Researcher: The target is a ricin B lectin domain-containing protein from Streptomyces, possibly just one domain of it.

Target sequence: MTARQLANALSTRVNAQLKNVATGKCADLPAFEEGSVDGPVSQYNCRPTTKDNQLWDLEVADPDGGPGGASLFVIRNRKDGLCMDLPRYGSVAAGTKVTEYHCRPAADNQLWWLDPRSGGHWIRNAASDLCMSVVGGSSAGNDARLQVARCGSGTGEQRWSVVSVVKPS

Starting minibinder: SEQALIDEIAEVWVEIAQKQLAAWEYGLEIAGKAGSITPKSVRKAIRKIVKEHLKLLKIAAKYFGVDEKKLKKRYLKLVKKAFKQ

Here is the predicted structure of the unmutated complex.
């Protein structure tokens, strides 16, 4: 990579899989194609290819607006350009499913921050203070929906690894 | 040369710092919080951006095979010039 390409990858964490530590699967759109506005976000077997809709950009919107001065970012899918979203404005309830929507880094439930944990990170929603999780828990399979849940709940399915792919599309 | 590559890397990261500060200011403006943009809060935001960048420059130095201390020193010099702290 060039100096500019690497800097963009590191500063926005571009072309990254979000791999669940417990299930071993990656945040994904349910088909091989583009997702849709208000469409589901789920998990699937990790495939670091440019044809897959598992590649995301963690784009910083506020470098220190999160708890403890953490960076807040949107999570944009590289396939369709839409961002992970919680469908309601403001704080949402645990169990709310993650969907895609037009990227709105300043306006609603699209801001997340990484909270380091042993072996990974909690991906925490800034508005709700809930953790990105997988419906069905640590044994969940392919196509299980992503949701937000009370941080620290469940059986380990709230820890994620941000895995950048070497060759951006 | 090593120094030419160090200059190139540092310059790119300063541009990113400038864009990140602008994005922070823009986010506050469209949220109706433009009054929170003060010289003091701007300096604090810059310090936090730079702190994060110094961690990432360690990775960049390893990837390109340049001296980490020289890269960080060059970046800090350019940041001070760009933001006039």
């Amino acid at each position: 990579m060039t100096a500019r390409q690497l800097a963009n990858a590191l500063s926005t964490r571009v072309n990254a899989q979000l791999k669940n530590v417990a299930t071993g699967k990656c945040a994904d759109l349910p088909a091989f194609e583009e997702g849709s506005v208000d469409g589901p976000v789920s998990q699937y077997n990790c495939r670091p290819t440019t044809k897959d809709n598992q590649l995301w950009d963690l784009e910083v919107a506020d470098p220190d607006g999160g708890p403890g001065g953490a960076s807040l970012f949107v999570i944009r899918n590289r396939k369709d350009g839409l961002c992970m979203d919680l469908p309601r404005y403001g704080s949402v309830a645990a169990g709310t499913k993650v969907t895609e929507y037009h990227c709105r880094p300043a306006a609603d439930n699209q801001l997340w921050w990484l909270d380091p944990r042993s072996g990974g990170h909690w991906i925490r929603n800034a508005a709700s203070d809930l953790c990105m999780s997988v419906v069905g828990g640590s044994s969940a399979g392919n196509d299980a929906r992503l949701q937000v849940a009370r941080c620290g709940s469940g059986t380990g399915e709230q820890r994620w690894s941000v895995v950048s792919v070497v060759k951006p599309s | 040369s090593e120094q030419a590559l160090i200059d190139e890397i540092a310059e790119v990261w300063v541009e990113i710092a400038q864009k990140q500060l602008a994005a922070w200011e823009y986010g506050l403006e469209i949220a109706g919080k433009a009054g929170s943009i003060t010289p003091k809060s701007v300096r604090k935001a810059i310090r936090k951006i730079v702190k994060e960048h110094l961690k990432l420059l360690k990775i960049a130095a390893k990837y390109f095979g340049v001296d980490e201390k020289k890269l960080k020193k060059r970046y800090l010099k350019l940041v001070k010039k760009a933001f006039k702290q």

Modeller: All structures and outcomes here are computed rather than measured, with each replacement's effect inferred from a prediction of the interface.

Researcher: The first round changes the binder's Ile30 to Trp, in helix 1, and Tyr63 to Ile, in helix 2. What happens?

Modeller: The pair is predicted to bind worse, so the start remains the working design. Neither version settles into a reliable position on the target, leaving no contacts to explain the difference.

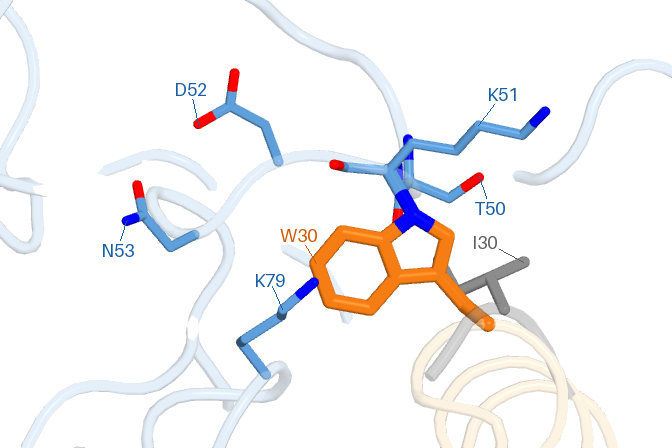
Ile30 to Trp near target Thr50 and Lys79, with the old binder overlaid on the new pose; old side chains are gray, new ones orange and target residues blue. The close-ups each come from a single predicted structure, whose polar contacts are dashed; some don't hold up in repeat predictions, and the text doesn't count them.

Researcher: What about Val12 to Ile and Ala31 to Ser in helix 1, with Leu56 to Gln in helix 2?

Modeller: This is predicted to bind far better and becomes the working design. The binder now docks convincingly. Ile12 rests against target Ala3 and Arg4, Ser31 grazes target Lys79, and Gln56 lies against target Leu10 and hydrogen-bonds to its backbone. Leucine's side chain cannot make that bond, but the three replacements come together, so none gets sole credit.

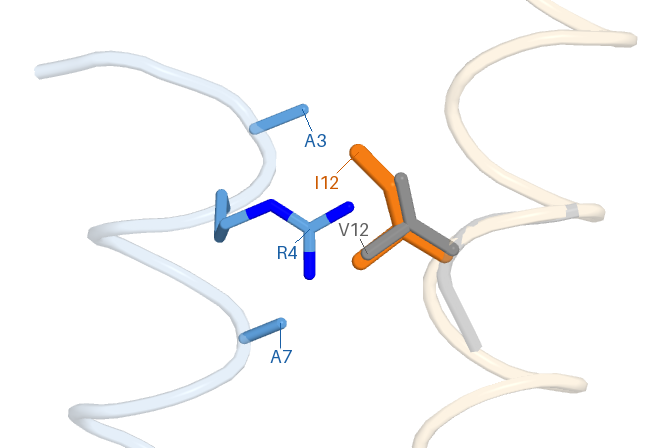
Val12 to Ile beside target Ala3, Arg4 and Ala7, with the old binder overlaid on the new pose.

Researcher: And Lys33 to Asn, in the binder's loop?

Modeller: Predicted binding is essentially unchanged, and Lys33 stays. The lysine hydrogen-bonds to the backbone of target Lys79, while the shorter asparagine makes no lasting contact. That bond apparently contributes little in this design.

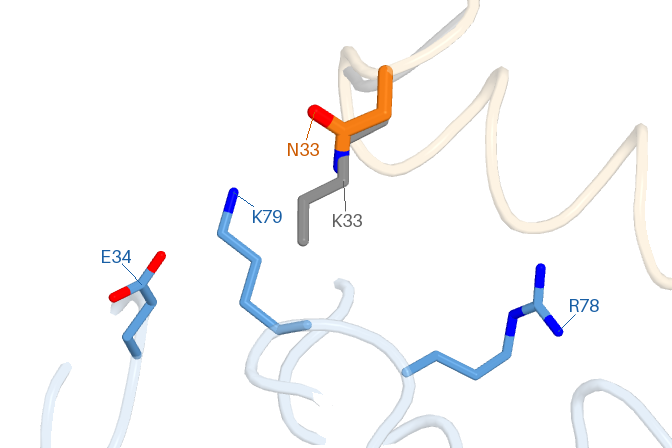
Lys33 to Asn near target Glu34, Arg78 and Lys79.

Researcher: How does the binder take Glu15 to Asn, Gln56 to Asp and Ala60 to Ile?

Modeller: It is predicted to bind far worse, with no dependable pose. In the working design, Glu15 forms a salt bridge with target Arg4, Gln56 bonds to target Leu10, and Ala60 in helix 2 just reaches target Leu6. Asparagine lacks the charge, aspartate cannot donate that hydrogen bond, and isoleucine needs more room. Any of these could be responsible.

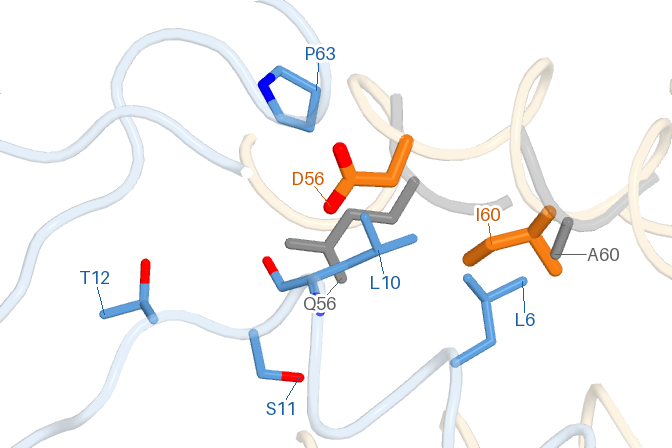
Gln56 to Asp and Ala60 to Ile near target Leu6 and Leu10, with the variant overlaid on the earlier pose.

Researcher: Next come Trp24 to Met and Glu29 to Asp, both in helix 1.

Modeller: The prediction is for much worse binding. Trp24 has a backbone hydrogen bond with target Arg78, whereas methionine leans on target Val14 instead. Neither acid at binder position 29 holds a steady contact. Losing the large ring may matter, though aspartate also suits helices less well than glutamate.

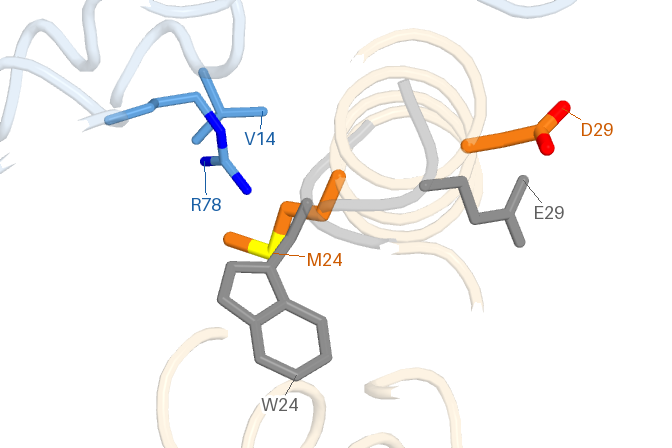
Trp24 to Met and Glu29 to Asp, with target Val14 and Arg78.

Researcher: What do Glu15 to Asp and Leu28 to Phe do in the same helix?

Modeller: Together they are predicted to bind better, and both enter the working design. Asp15 keeps the salt bridge with target Arg4, and Phe28 only brushes target Arg78, as leucine does. The shorter acid evidently still reaches its partner, but these contacts don't explain the gain.

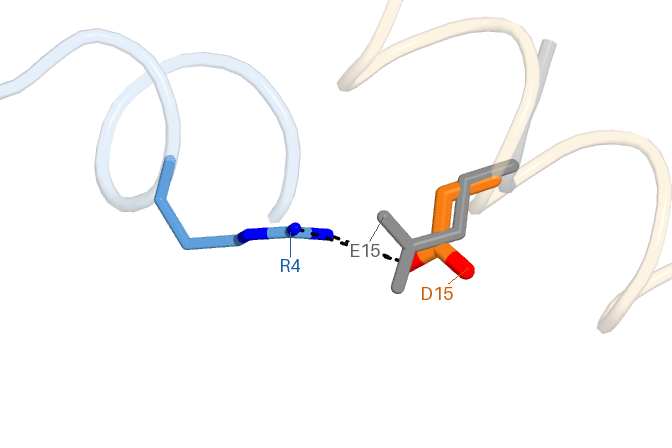
Glu15 to Asp beside target Arg4.

Researcher: Suppose the binder's Ser31 goes to Trp.

Modeller: That variant is predicted to bind worse. Serine only skims target Thr50. Tryptophan spreads over target Lys51, Leu55, Arg78 and Lys79 and bonds to the backbone of target Asp52. Elsewhere, binder Ala23 gains a backbone bond with target Asn15, while binder Lys33 loses its bond to target Lys79. The bulky ring may shift how the helix sits, so extra contact need not mean a better fit.

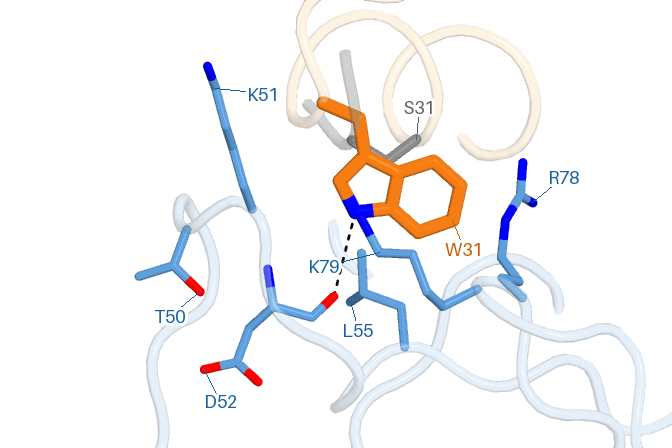
Ser31 to Trp among target Lys51, Asp52, Leu55, Arg78 and Lys79.

Researcher: And Ala23 to Val in helix 1, with Glu52 to Asn in helix 2?

Modeller: Predicted binding drops sharply. Ala23 sits against target Val14, and valine reaches target Asn15 as well. Glu52 grazes target Val60, while asparagine lightly meets target Thr12 and Glu59 too. No contact is obviously lost. Branched valine might crowd the site, and both newcomers are poorer helix formers, but their effects can't be separated.

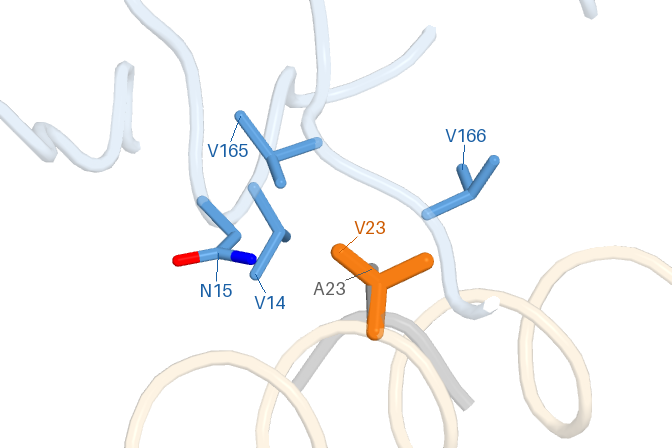
Ala23 to Val near target Val14, Asn15, Val165 and Val166.

Researcher: What about the binder's Ile30 to Gly alone?

Modeller: It is predicted to bind worse. Ile30 covers target Leu55, and its backbone hydrogen-bonds to that of target Thr50. Glycine loses both interactions and merely skims target Thr50 and Lys51. Removing the side chain probably costs hydrophobic contact and loosens this end of helix 1.

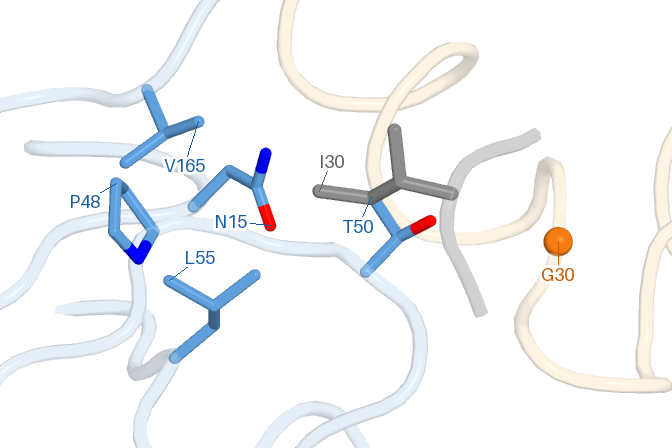
Ile30 to Gly near target Pro48, Thr50 and Leu55.

Researcher: This round combines Ile12 to Leu and Trp13 to Phe in helix 1 with Glu52 to Asn.

Modeller: The combination is predicted to bind far worse. Leu12 keeps isoleucine's contacts with target Ala3 and Arg4, Phe13 adds target Leu10 to tryptophan's contact with target Ala7, and Asn52 stays peripheral. Elsewhere, despite some new contacts, binder Asp15 loses its salt bridge with target Arg4 and binder Ala23 leaves target Val14. That rearrangement may be costly. Asn52 has now appeared in two large setbacks, though never alone.

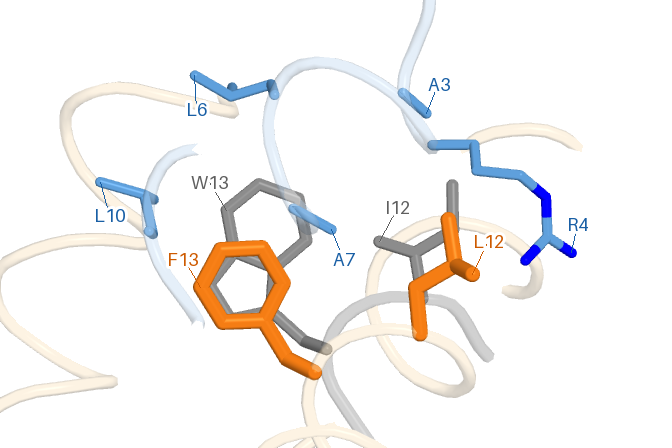
Ile12 to Leu and Trp13 to Phe beside target Ala3, Arg4, Ala7 and Leu10.

Researcher: How do Ser31 to Pro, Lys33 to Arg and Glu52 to Gln fare in the binder?

Modeller: Far worse, by prediction. Position 31 trades a faint contact with target Thr50 for one with target Thr49. Arg33 lacks lysine's bond to target Lys79, while Gln52 gains hydrogen bonds to target Thr12 and the backbone of target Val60. Since losing the bond at position 33 made little difference earlier, proline distorting the end of helix 1 is a plausible but unproven cause.

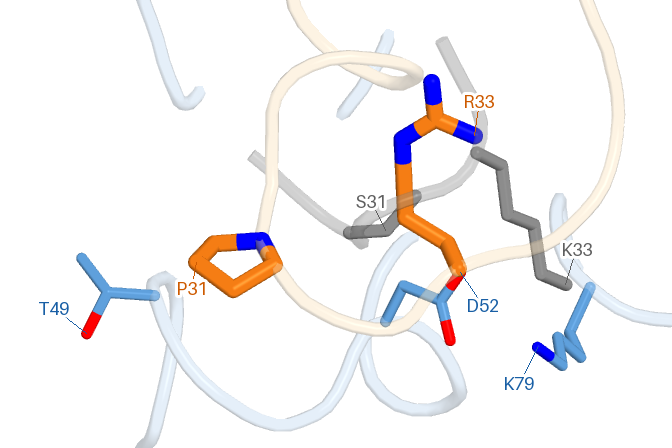
Lys33 to Arg and Ser31 to Pro near target Thr49, Asp52 and Lys79, with the old binder overlaid on the new pose.

Researcher: What happens with Gly27 to Gln in helix 1?

Modeller: That one replacement is predicted to bind far worse, and the docking becomes uncertain. Gly27 makes only light contact with target Asn15 and Arg78. The helix probably passes so close to the target here that glutamine has no room.

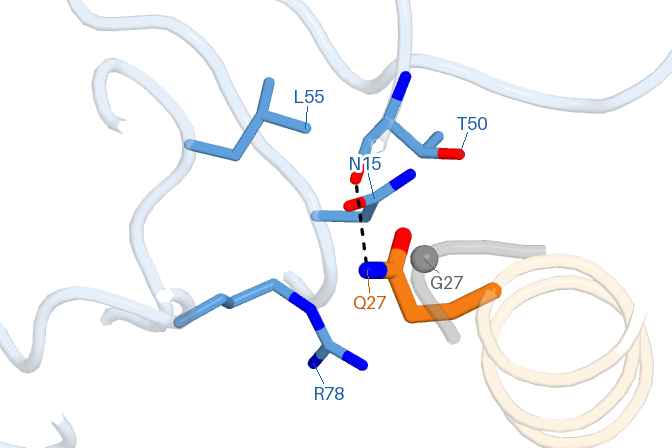
Gly27 to Gln among target Asn15, Thr50, Leu55 and Arg78.

Researcher: And the binder's Ile16 to Arg, Ile30 to Phe and Lys48 to Asp?

Modeller: They are predicted to bind much worse, without a trustworthy pose. Ile16 in helix 1 normally rests on target Ala7, Ile30 covers target Leu55, and Lys48 in helix 2 pairs with target Glu59. A charge in a nonpolar contact, a larger ring, or an acid facing an acid could each do harm.

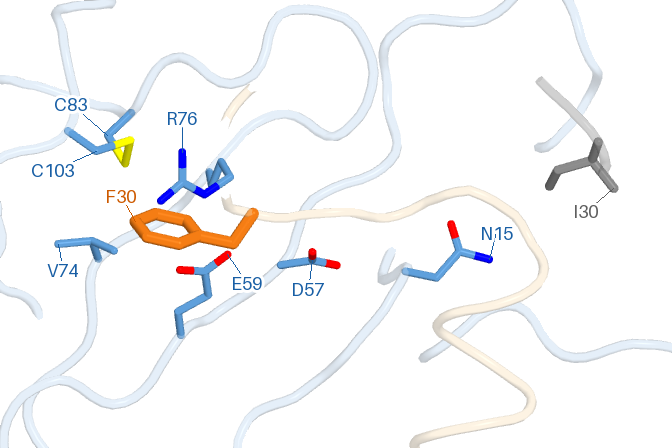
Ile30 to Phe, with target residues including Asn15, Glu59 and Arg76, and the variant overlaid on the earlier pose.

Researcher: Next are Ile12 to Phe, Glu29 to Gln and Tyr63 to Phe in the binder.

Modeller: Modelled binding is far worse, and no clear placement emerges. Ile12 fits against target Ala3 and Arg4, where a ring may be too large. Glu29 only brushes target Thr50 and Lys167. Tyr63 lies on target Met1 and Leu6 and bonds to the Met1 backbone, presumably through the hydroxyl that phenylalanine lacks. The blame can't be assigned to just one.

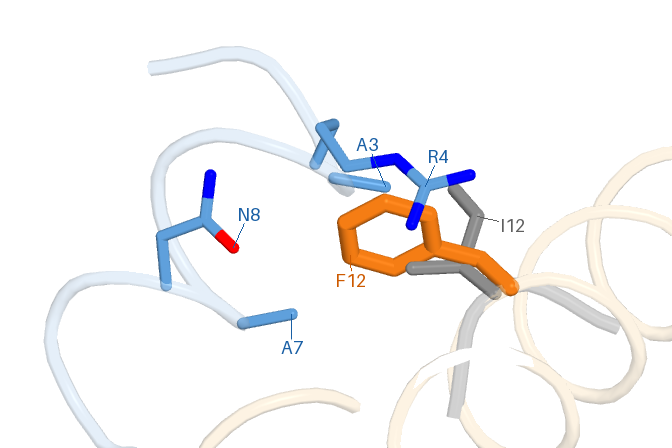
Ile12 to Phe near target Ala3, Arg4, Ala7 and Asn8, with the variant overlaid on the earlier pose.

Researcher: What does Ala60 to Ser do in helix 2?

Modeller: It is predicted to bind better, so Ser60 joins the working design. Both small residues just reach target Leu6, but binder Trp13 now also rests on target Leu10. The benefit may be indirect, through a subtle adjustment in how the helices sit.

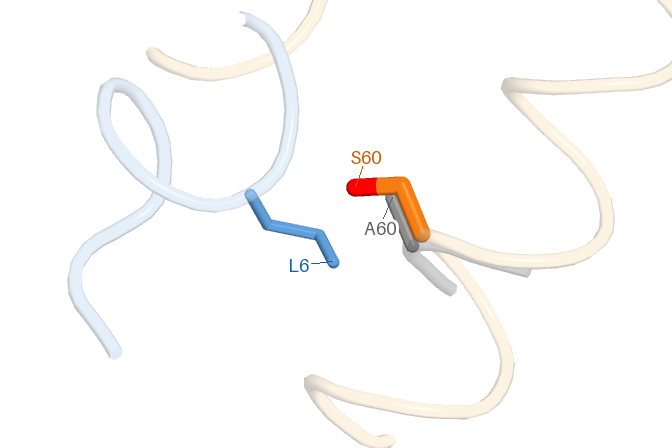
Ala60 to Ser beside target Leu6.

Researcher: How about Glu25 to Arg in helix 1, with Lys33 to Ile?

Modeller: Predicted binding falls steeply, and the pose is no longer reliable. Glu25 grazes target Arg78, so arginine would bring like charges together. Lys33 by now forms a salt bridge with target Glu34 besides bonding to and lying against target Lys79, and isoleucine can offer neither the charge nor a side-chain hydrogen bond. Either could matter, although asparagine was tolerated there earlier.

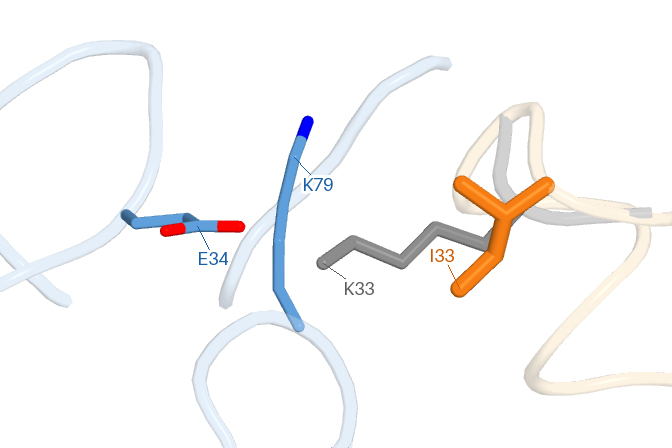
Lys33 to Ile near target Glu34 and Lys79, with the variant overlaid on the earlier pose.

Researcher: And Ile9 to Ala in helix 1?

Modeller: It is predicted to bind far worse, with no convincing pose. Ile9 hardly meets target Ala3, so direct contact explains little. Its bulk may instead support the packing of the binder's own helices.

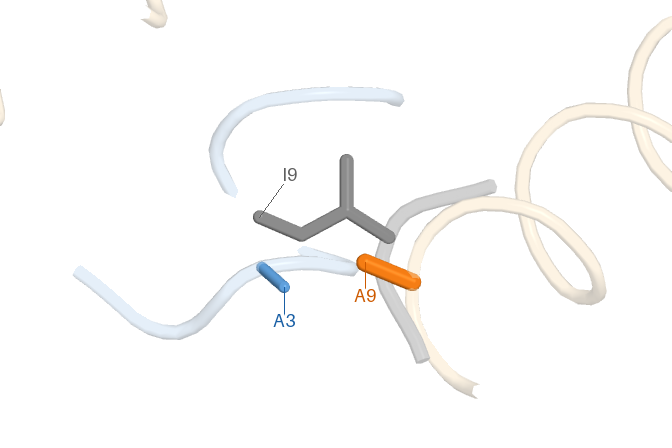
Ile9 to Ala near target Ala3, with the variant overlaid on the earlier pose.

Researcher: What comes of the binder's Ile9 to Lys, Gln20 to Met and Lys33 to Glu?

Modeller: The set is predicted to bind far worse, and it docks differently. Lys9 leaves target Ala3 to form salt bridges with target Asp62 and Asp64. Gln20, in helix 1, bonds to the backbone of target Thr12 and rests on target Val14, whereas methionine lies against target Ala9. Glu33 keeps none of lysine's contacts. The new salt bridges apparently don't make up for the lost arrangement.

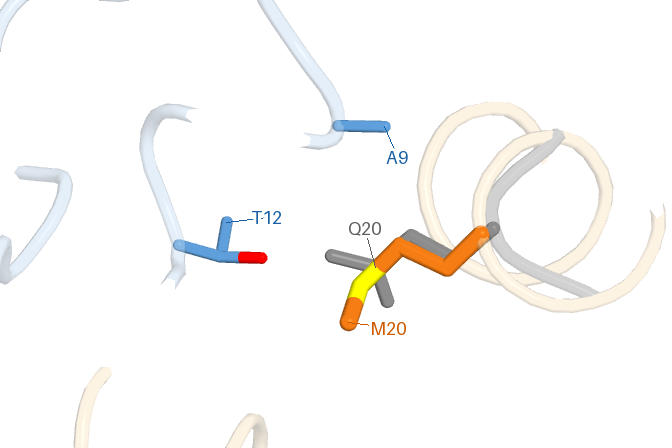
Gln20 to Met near target Ala9 and Thr12, with the old binder overlaid on the new pose.

Researcher: Which design is best overall?

Modeller: The one carrying Val12 to Ile, Glu15 to Asp, Leu28 to Phe, Ala31 to Ser, Leu56 to Gln and Ala60 to Ser. It is predicted to bind far better than the start, with a confidently modelled interface.

Final sequence: SEQALIDEIAEIWVDIAQKQLAAWEYGFEISGKAGSITPKSVRKAIRKIVKEHLKQLKISAKYFGVDEKKLKKRYLKLVKKAFKQ

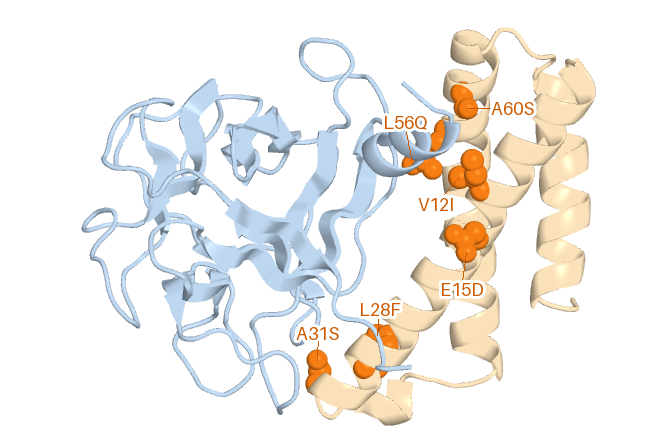
The whole final complex, with the target pale blue, the binder pale orange and side chains that differ from the start as orange spheres.

Researcher: So what does this target want from a binder?

Modeller: The predictions favor nonpolar side chains along the target's first helix, around Ala3, Leu6, Ala7 and Leu10. The binder supplies Ile12, Trp13, Ile16, Ile59, Tyr63 and Phe64. Further along, binder Ala23 meets target Val14, Trp24 meets target Arg78, Tyr26 covers target Val165 through Pro168, and Ile30 covers target Leu55.

Around these, the favored design has hydrogen-bond donors at binder Gln20, Gln56 and Tyr63, facing the backbone of target Thr12, Leu10 and Met1. It also pairs charges, with an acid at binder position 15 for target Arg4 and Lys48 for target Glu59. Binder Lys33 pairs with target Glu34 but may be less essential. Most of these preferences rest on contacts and combined replacements.

The single replacements give firmer guidance. For the binder, the predictions favor glycine at 27, serine at 31 and 60, and isoleucine at 9 and 30. They argue against adding bulk at 27 or 31 and against trimming 9 or 30, even where the existing residue scarcely touches the target.